The binder covered a patch of strands and loops, flanked by helices, on a SecDF P1 head subdomain domain-containing protein from Verrucomicrobiota. All structures and binding outcomes here were estimated computationally, and none was measured.

Target: MNLLRLRFNYYLFAVLLLTAAGCASGPDRKSRKEESVVQLFMEAEADIGDQTAVIQVVRSVPVPVRIYKRPFLDSSELVDAAVVDVVGGFVVQLQFTAHGALVLEQVSTAHRGSRIAVFGIFPGGRWLAAPVVANRITNGVFVFTPDATREEAERLVRGLNNVAIRLGNKPKPGKTKGTRE

Starting minibinder: QEEELKELRKIIQEYLDYYLENGRPPSEKTTKKILKYFIKYIELKKKLRKKKKKKKKKYKYKQ

The binder's first helix lay against target Phe41, Phe119 and Trp127, while its second ran from target Pro123 past Val37 to Leu167. Each variant was built on the incumbent, the best design so far.

For Glu28Leu, Leu35Trp and Lys46Thr, predicted affinity went down. Leu28 settled against target Pro123, but Trp35 lost leucine's contact with that proline. Thr46 traded hydrogen bonds to target Leu167 and Asn169 for one to the Ser76 backbone. No single swap could be blamed.

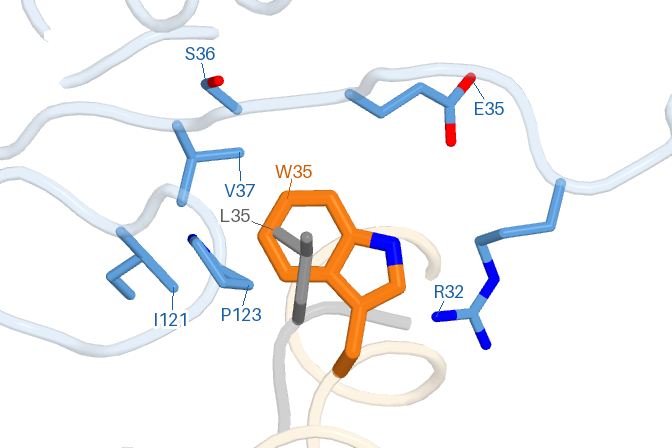
Leu35Trp beside target Val37, Ile121 and Pro123, with the old side chain gray, the new one orange and target residues blue. Here and below, any dashes link polar atoms that lie close in one sampled model; the text follows the consensus of the predictions, so the two can differ.

Relative to the incumbent, Leu16Tyr, Leu35Met and Phe38Met weakened the modelled association. Tyr16 hydrogen-bonded to target Gln39 and reached Phe119, but left Trp127. Met35 lost target Pro123, while Met38 kept phenylalanine's partners. The new hydrogen bond apparently did not offset the altered packing.

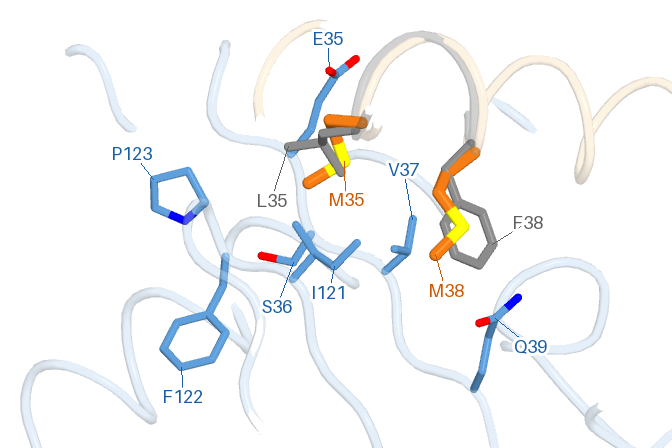
Leu35Met and Phe38Met near target Val37, Gln39, Ile121 and Pro123.

Leu16Trp with Lys45Pro was worth a look, because it greatly impaired predicted binding. Trp16 added target Gln39 and Phe119 to leucine's contacts. Pro45 gave up the salt bridge to target Asp74, and those to Lys69 and Glu77 also went. Proline lacks a backbone amide hydrogen and may have disturbed the second helix.

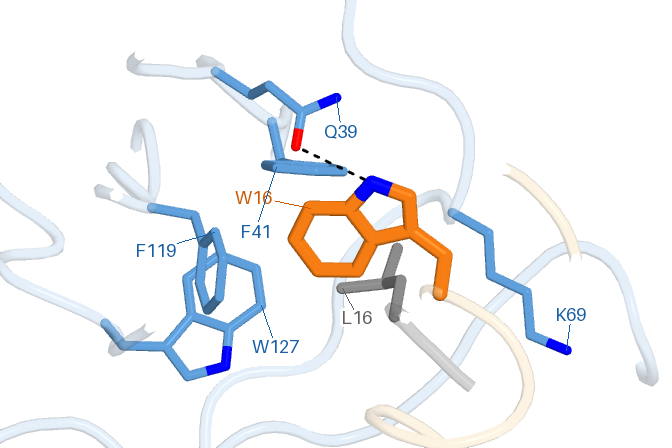
Leu16Trp among target Gln39, Phe41, Phe119 and Trp127.

Introduced together, Pro25Glu, Ile42Ser and Lys45Leu compromised computed affinity. Small, polar Ser42 no longer reached target Ser75, Leu45 could not pair with target Asp74, and loop residue Glu25 only grazed the surface. The binder shifted, perhaps because its second helix was less firmly held.

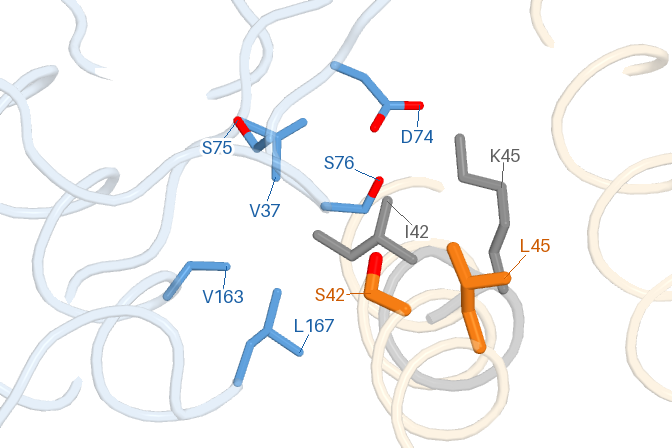
Ile42Ser and Lys45Leu near target Asp74, Ser75, Ser76 and Leu167.

With Tyr19Gln, Lys32Tyr and Lys45Tyr, the affinity prediction fell sharply. Gln19 kept the hydrogen bond to the target Gly125 backbone but, of tyrosine's packing partners, retained only Phe119. Neither new tyrosine made a lasting contact, whereas the lysines had engaged target Pro123 and Asp74.

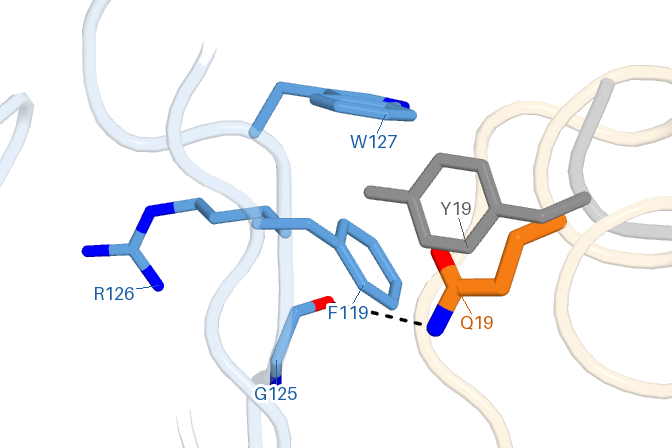
Tyr19Gln beside target Phe119, Gly125, Arg126 and Trp127.

Against the incumbent, Ile34Lys, Tyr41Asn and Lys46Gly left the predicted association about the same. Binder positions 34 and 41 had hardly met the target. Gly46 dropped both of lysine's hydrogen bonds, though binder Lys50 took over the one to the target Leu167 backbone, possibly compensating.

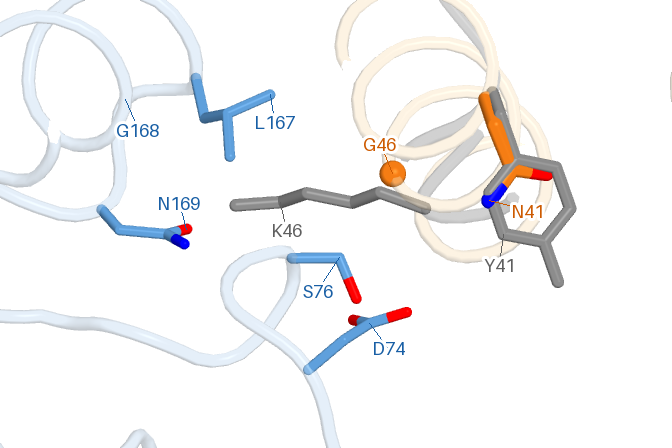
Lys46Gly and Tyr41Asn near target Asp74, Leu167 and Asn169.

Gln13Asn with Leu16Met merited a look, as it improved predicted binding. Asn13 rested against target Arg70, where glutamine had only brushed Lys69. Met16 exchanged target Phe41 for Phe119 and kept Trp127, so its flexible, nonpolar chain plausibly suited this aromatic cluster. Binder Asp17 lost its salt bridge to target Lys69. Neither swap was tested alone, and both were carried forward in the new incumbent.

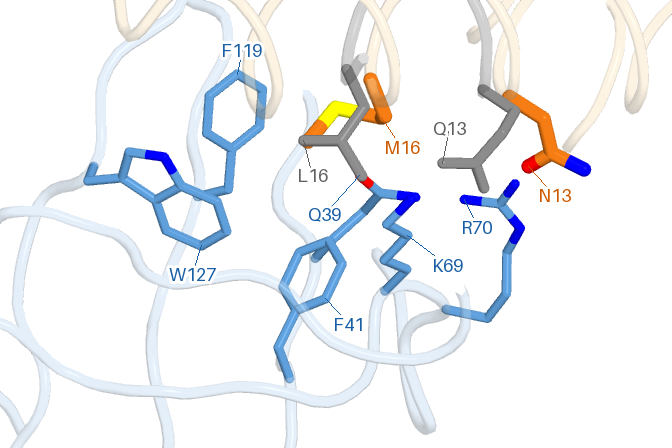
Leu16Met and Gln13Asn near target Phe41, Arg70, Phe119 and Trp127.

Once introduced, Tyr19Phe and Leu35Phe roughly conserved computed affinity. Phe19 lost the hydrogen bond to target Gly125 and the contact with Arg126, but still lay against Phe119 and Gly125. Phe35 kept all of leucine's partners. The ring at binder position 19 seemed to matter more than its hydroxyl. The incumbent stayed.

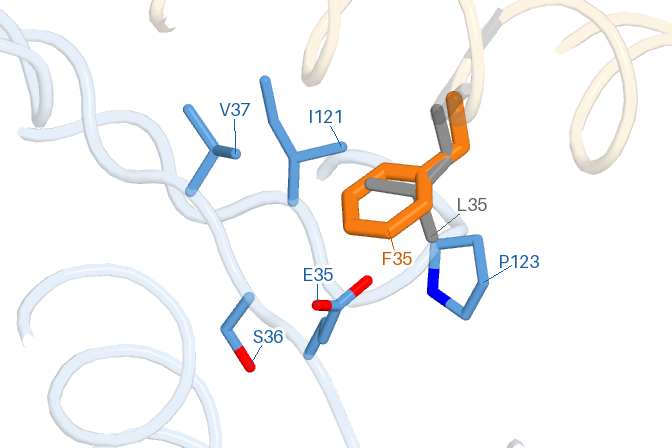
Leu35Phe near target Val37, Ile121 and Pro123, with the old binder laid onto the new pose.

For Tyr15Phe, Met16Gln and Arg49Lys, modelled affinity dropped steeply. Phe15 kept target Phe119 but lost Ile121. Polar Gln16 abandoned the aromatic cluster for a hydrogen bond to the target Lys69 backbone, and Lys49 did not maintain arginine's salt bridge with target Glu77. The binder moved, perhaps because both helices had lost footholds.

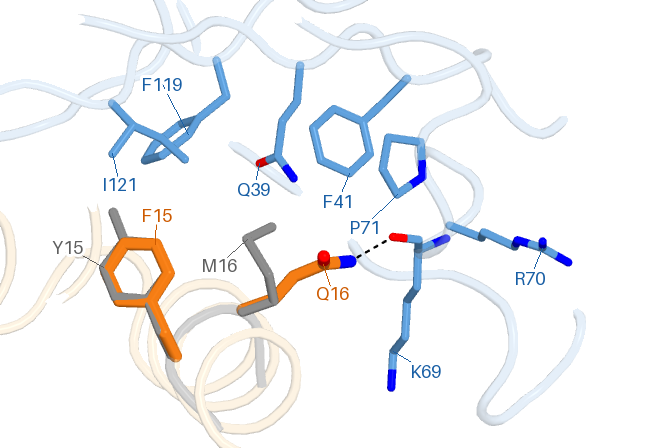
Met16Gln and Tyr15Phe near target Lys69, Phe119 and Ile121, with the old binder laid onto the new pose.

Compared with the incumbent, Leu35Tyr and Ile39Glu greatly weakened the predicted association. The complex could not be modelled reliably, so the new contacts were unknown. Ile39 had sat against target Glu35, Val37 and Val163, and a carboxylate among an acid and two valines was a plausible liability, though Tyr35 could have contributed.

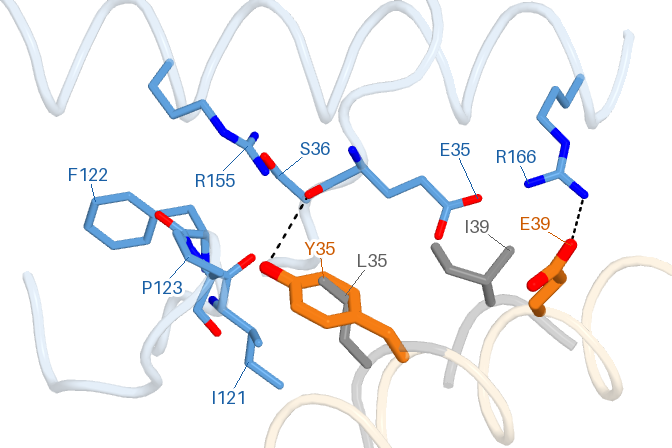
Leu35Tyr and Ile39Glu with target Glu35, Ile121, Pro123 and Arg166.

Leu20Trp, Ile42Leu and Lys50Leu deserved a look, because they impaired computed binding. Trp20 extended beyond target Ala53 and Lys69 to Ile55, Ile67 and Trp127. However, binder Met16 lost target Trp127 and binder Tyr19 lost target Gly125, suggesting that the large ring crowded its neighbours. Leu42 kept isoleucine's partners, and position 50 stayed clear of the target.

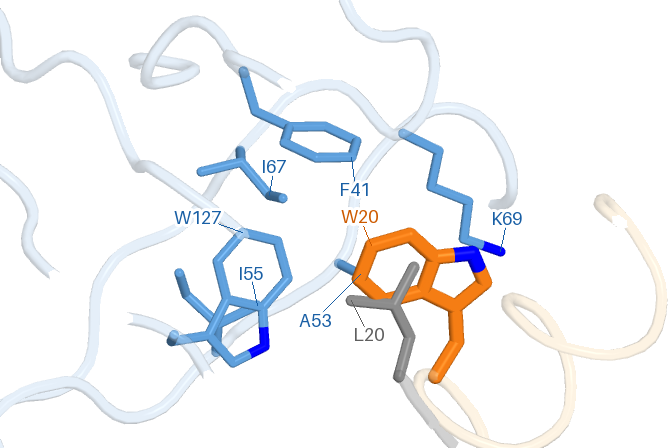
Leu20Trp among target Ala53, Ile55, Ile67, Lys69 and Trp127.

Placed in the binder, Met16His, Lys32Glu and Lys45Arg compromised predicted affinity. His16 hydrogen-bonded to target Gln39 but lost Trp127, and Glu32 drew back from target Pro123. Arg45 preserved lysine's bonds to target Asp74 and Ser76, making the other two swaps the likelier causes.

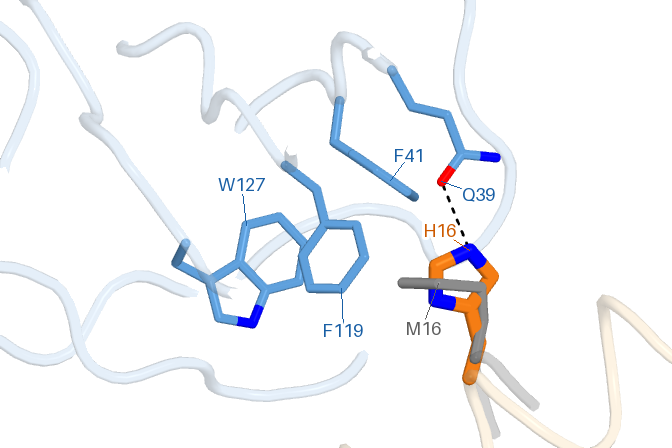
Met16His near target Gln39, Phe119 and Trp127.

With Tyr19Glu, Ile34Trp and Glu43Lys, computed affinity was far lower. Glu19 held only target Phe119, losing Gly125 and Arg126. Lys43 replaced the salt bridge to target Arg166 with a like charge. Trp34 gained packing against target Gln39 and Ile121, apparently too little to compensate.

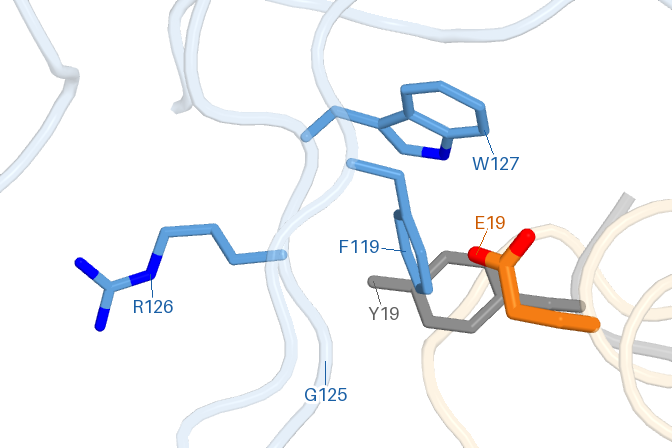
Tyr19Glu beside target Phe119, Gly125 and Arg126.

Relative to the incumbent, Leu35Glu and Tyr41Ser barely altered the modelled association. The binder's new Glu35 left target Glu35, Ser36 and Val37, but kept Ile121 and Pro123 and hydrogen-bonded to the Gly124 backbone, which may have balanced the loss. Ser41 gave up only a glancing contact with target Asp74. Neither swap was kept.

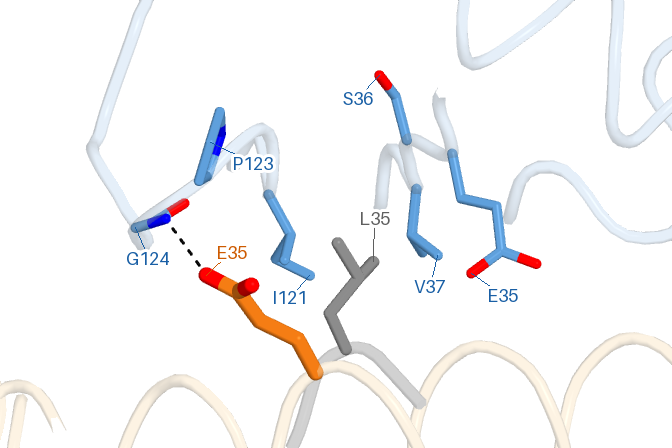
Leu35Glu near target Ile121, Pro123 and Gly124.

Lys32Arg, Phe38Thr and Lys50Asn were worth a look, since they severely impaired predicted binding. Arg32 and binder Leu35 both lost target Pro123. Thr38 kept target Val37 and Ile121 but lost Gln39, and Asn50, like the lysine, stayed off the surface. These modest changes did not explain the size of the drop.

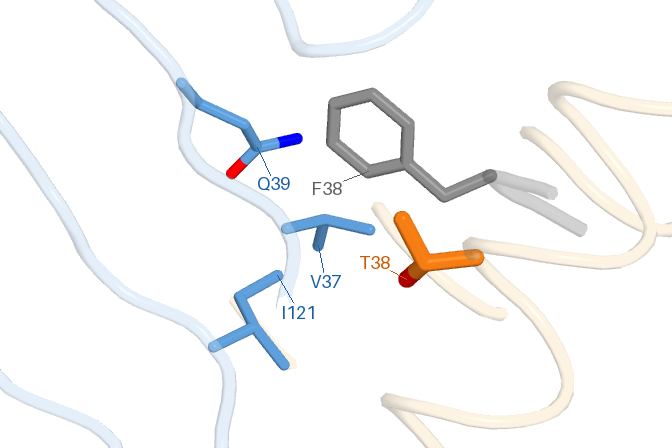
Phe38Thr near target Val37, Gln39 and Ile121.

Introduced into the binder, Arg9Lys, Phe38Asn and Ile42Phe improved predicted affinity. Phe42 added target Val37 and Asp74 to isoleucine's contacts with Ser75, Ser76 and Leu167. Asn38 retained only target Val37, and position 9 had no lasting contact before or after. Shrinking residue 38 may have made room for a ring one helical turn along, although no variant separated these swaps. All three were carried forward.

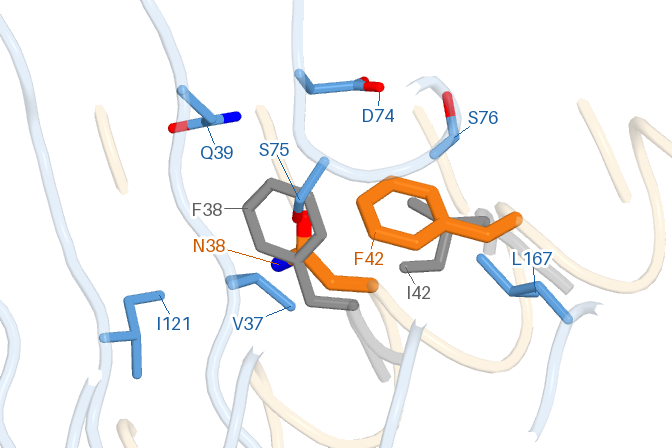
Ile42Phe and Phe38Asn near target Val37, Asp74, Ser76 and Leu167.

That variant was the best overall, carrying Arg9Lys, Gln13Asn, Leu16Met, Phe38Asn and Ile42Phe. It had a confidently modelled interface and was predicted to bind better than the start.

Final design: QEEELKELKKIINEYMDYYLENGRPPSEKTTKKILKYNIKYFELKKKLRKKKKKKKKKYKYKQ

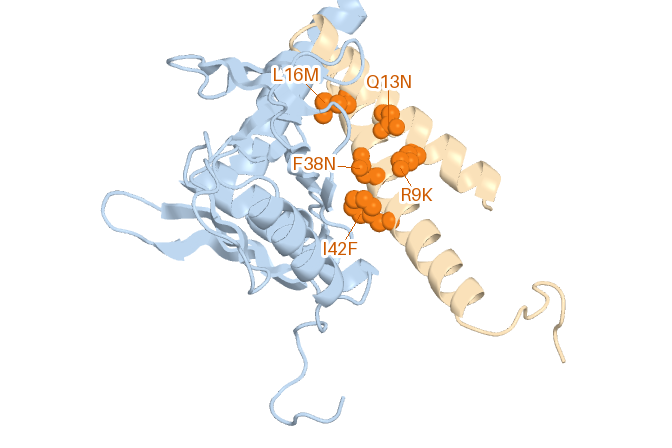
The whole final complex, with the target pale blue, the binder pale orange and side chains that differ from the start as orange spheres.

Bearing in mind that swaps always came in groups, the predictions favored a flexible nonpolar residue at binder position 16, against target Phe41, Phe119 and Trp127, with Asn13 beside target Arg70. They also favored an aromatic ring at 19, over target Phe119 and Gly125, and a moderately sized leucine at 20.

On the second helix, they favored Phe42 paired with a small Asn38, and nonpolar Ile39 against target Val163. Binder position 35 accepted leucine, phenylalanine or glutamate, all of which reached target Pro123. Binder Glu43 and Arg49 supplied matching charges for target Arg166 and Glu77, while positions 34, 41 and 46 appeared more forgiving.

The predictions argued against polar or large aromatic residues at binder position 16, glutamine or glutamate at 19, tryptophan at 20, an acid at 39, a positive charge at 43 and proline within the helix. Every variant that replaced binder Lys32 or Lys45 also fared worse, so both were best left alone.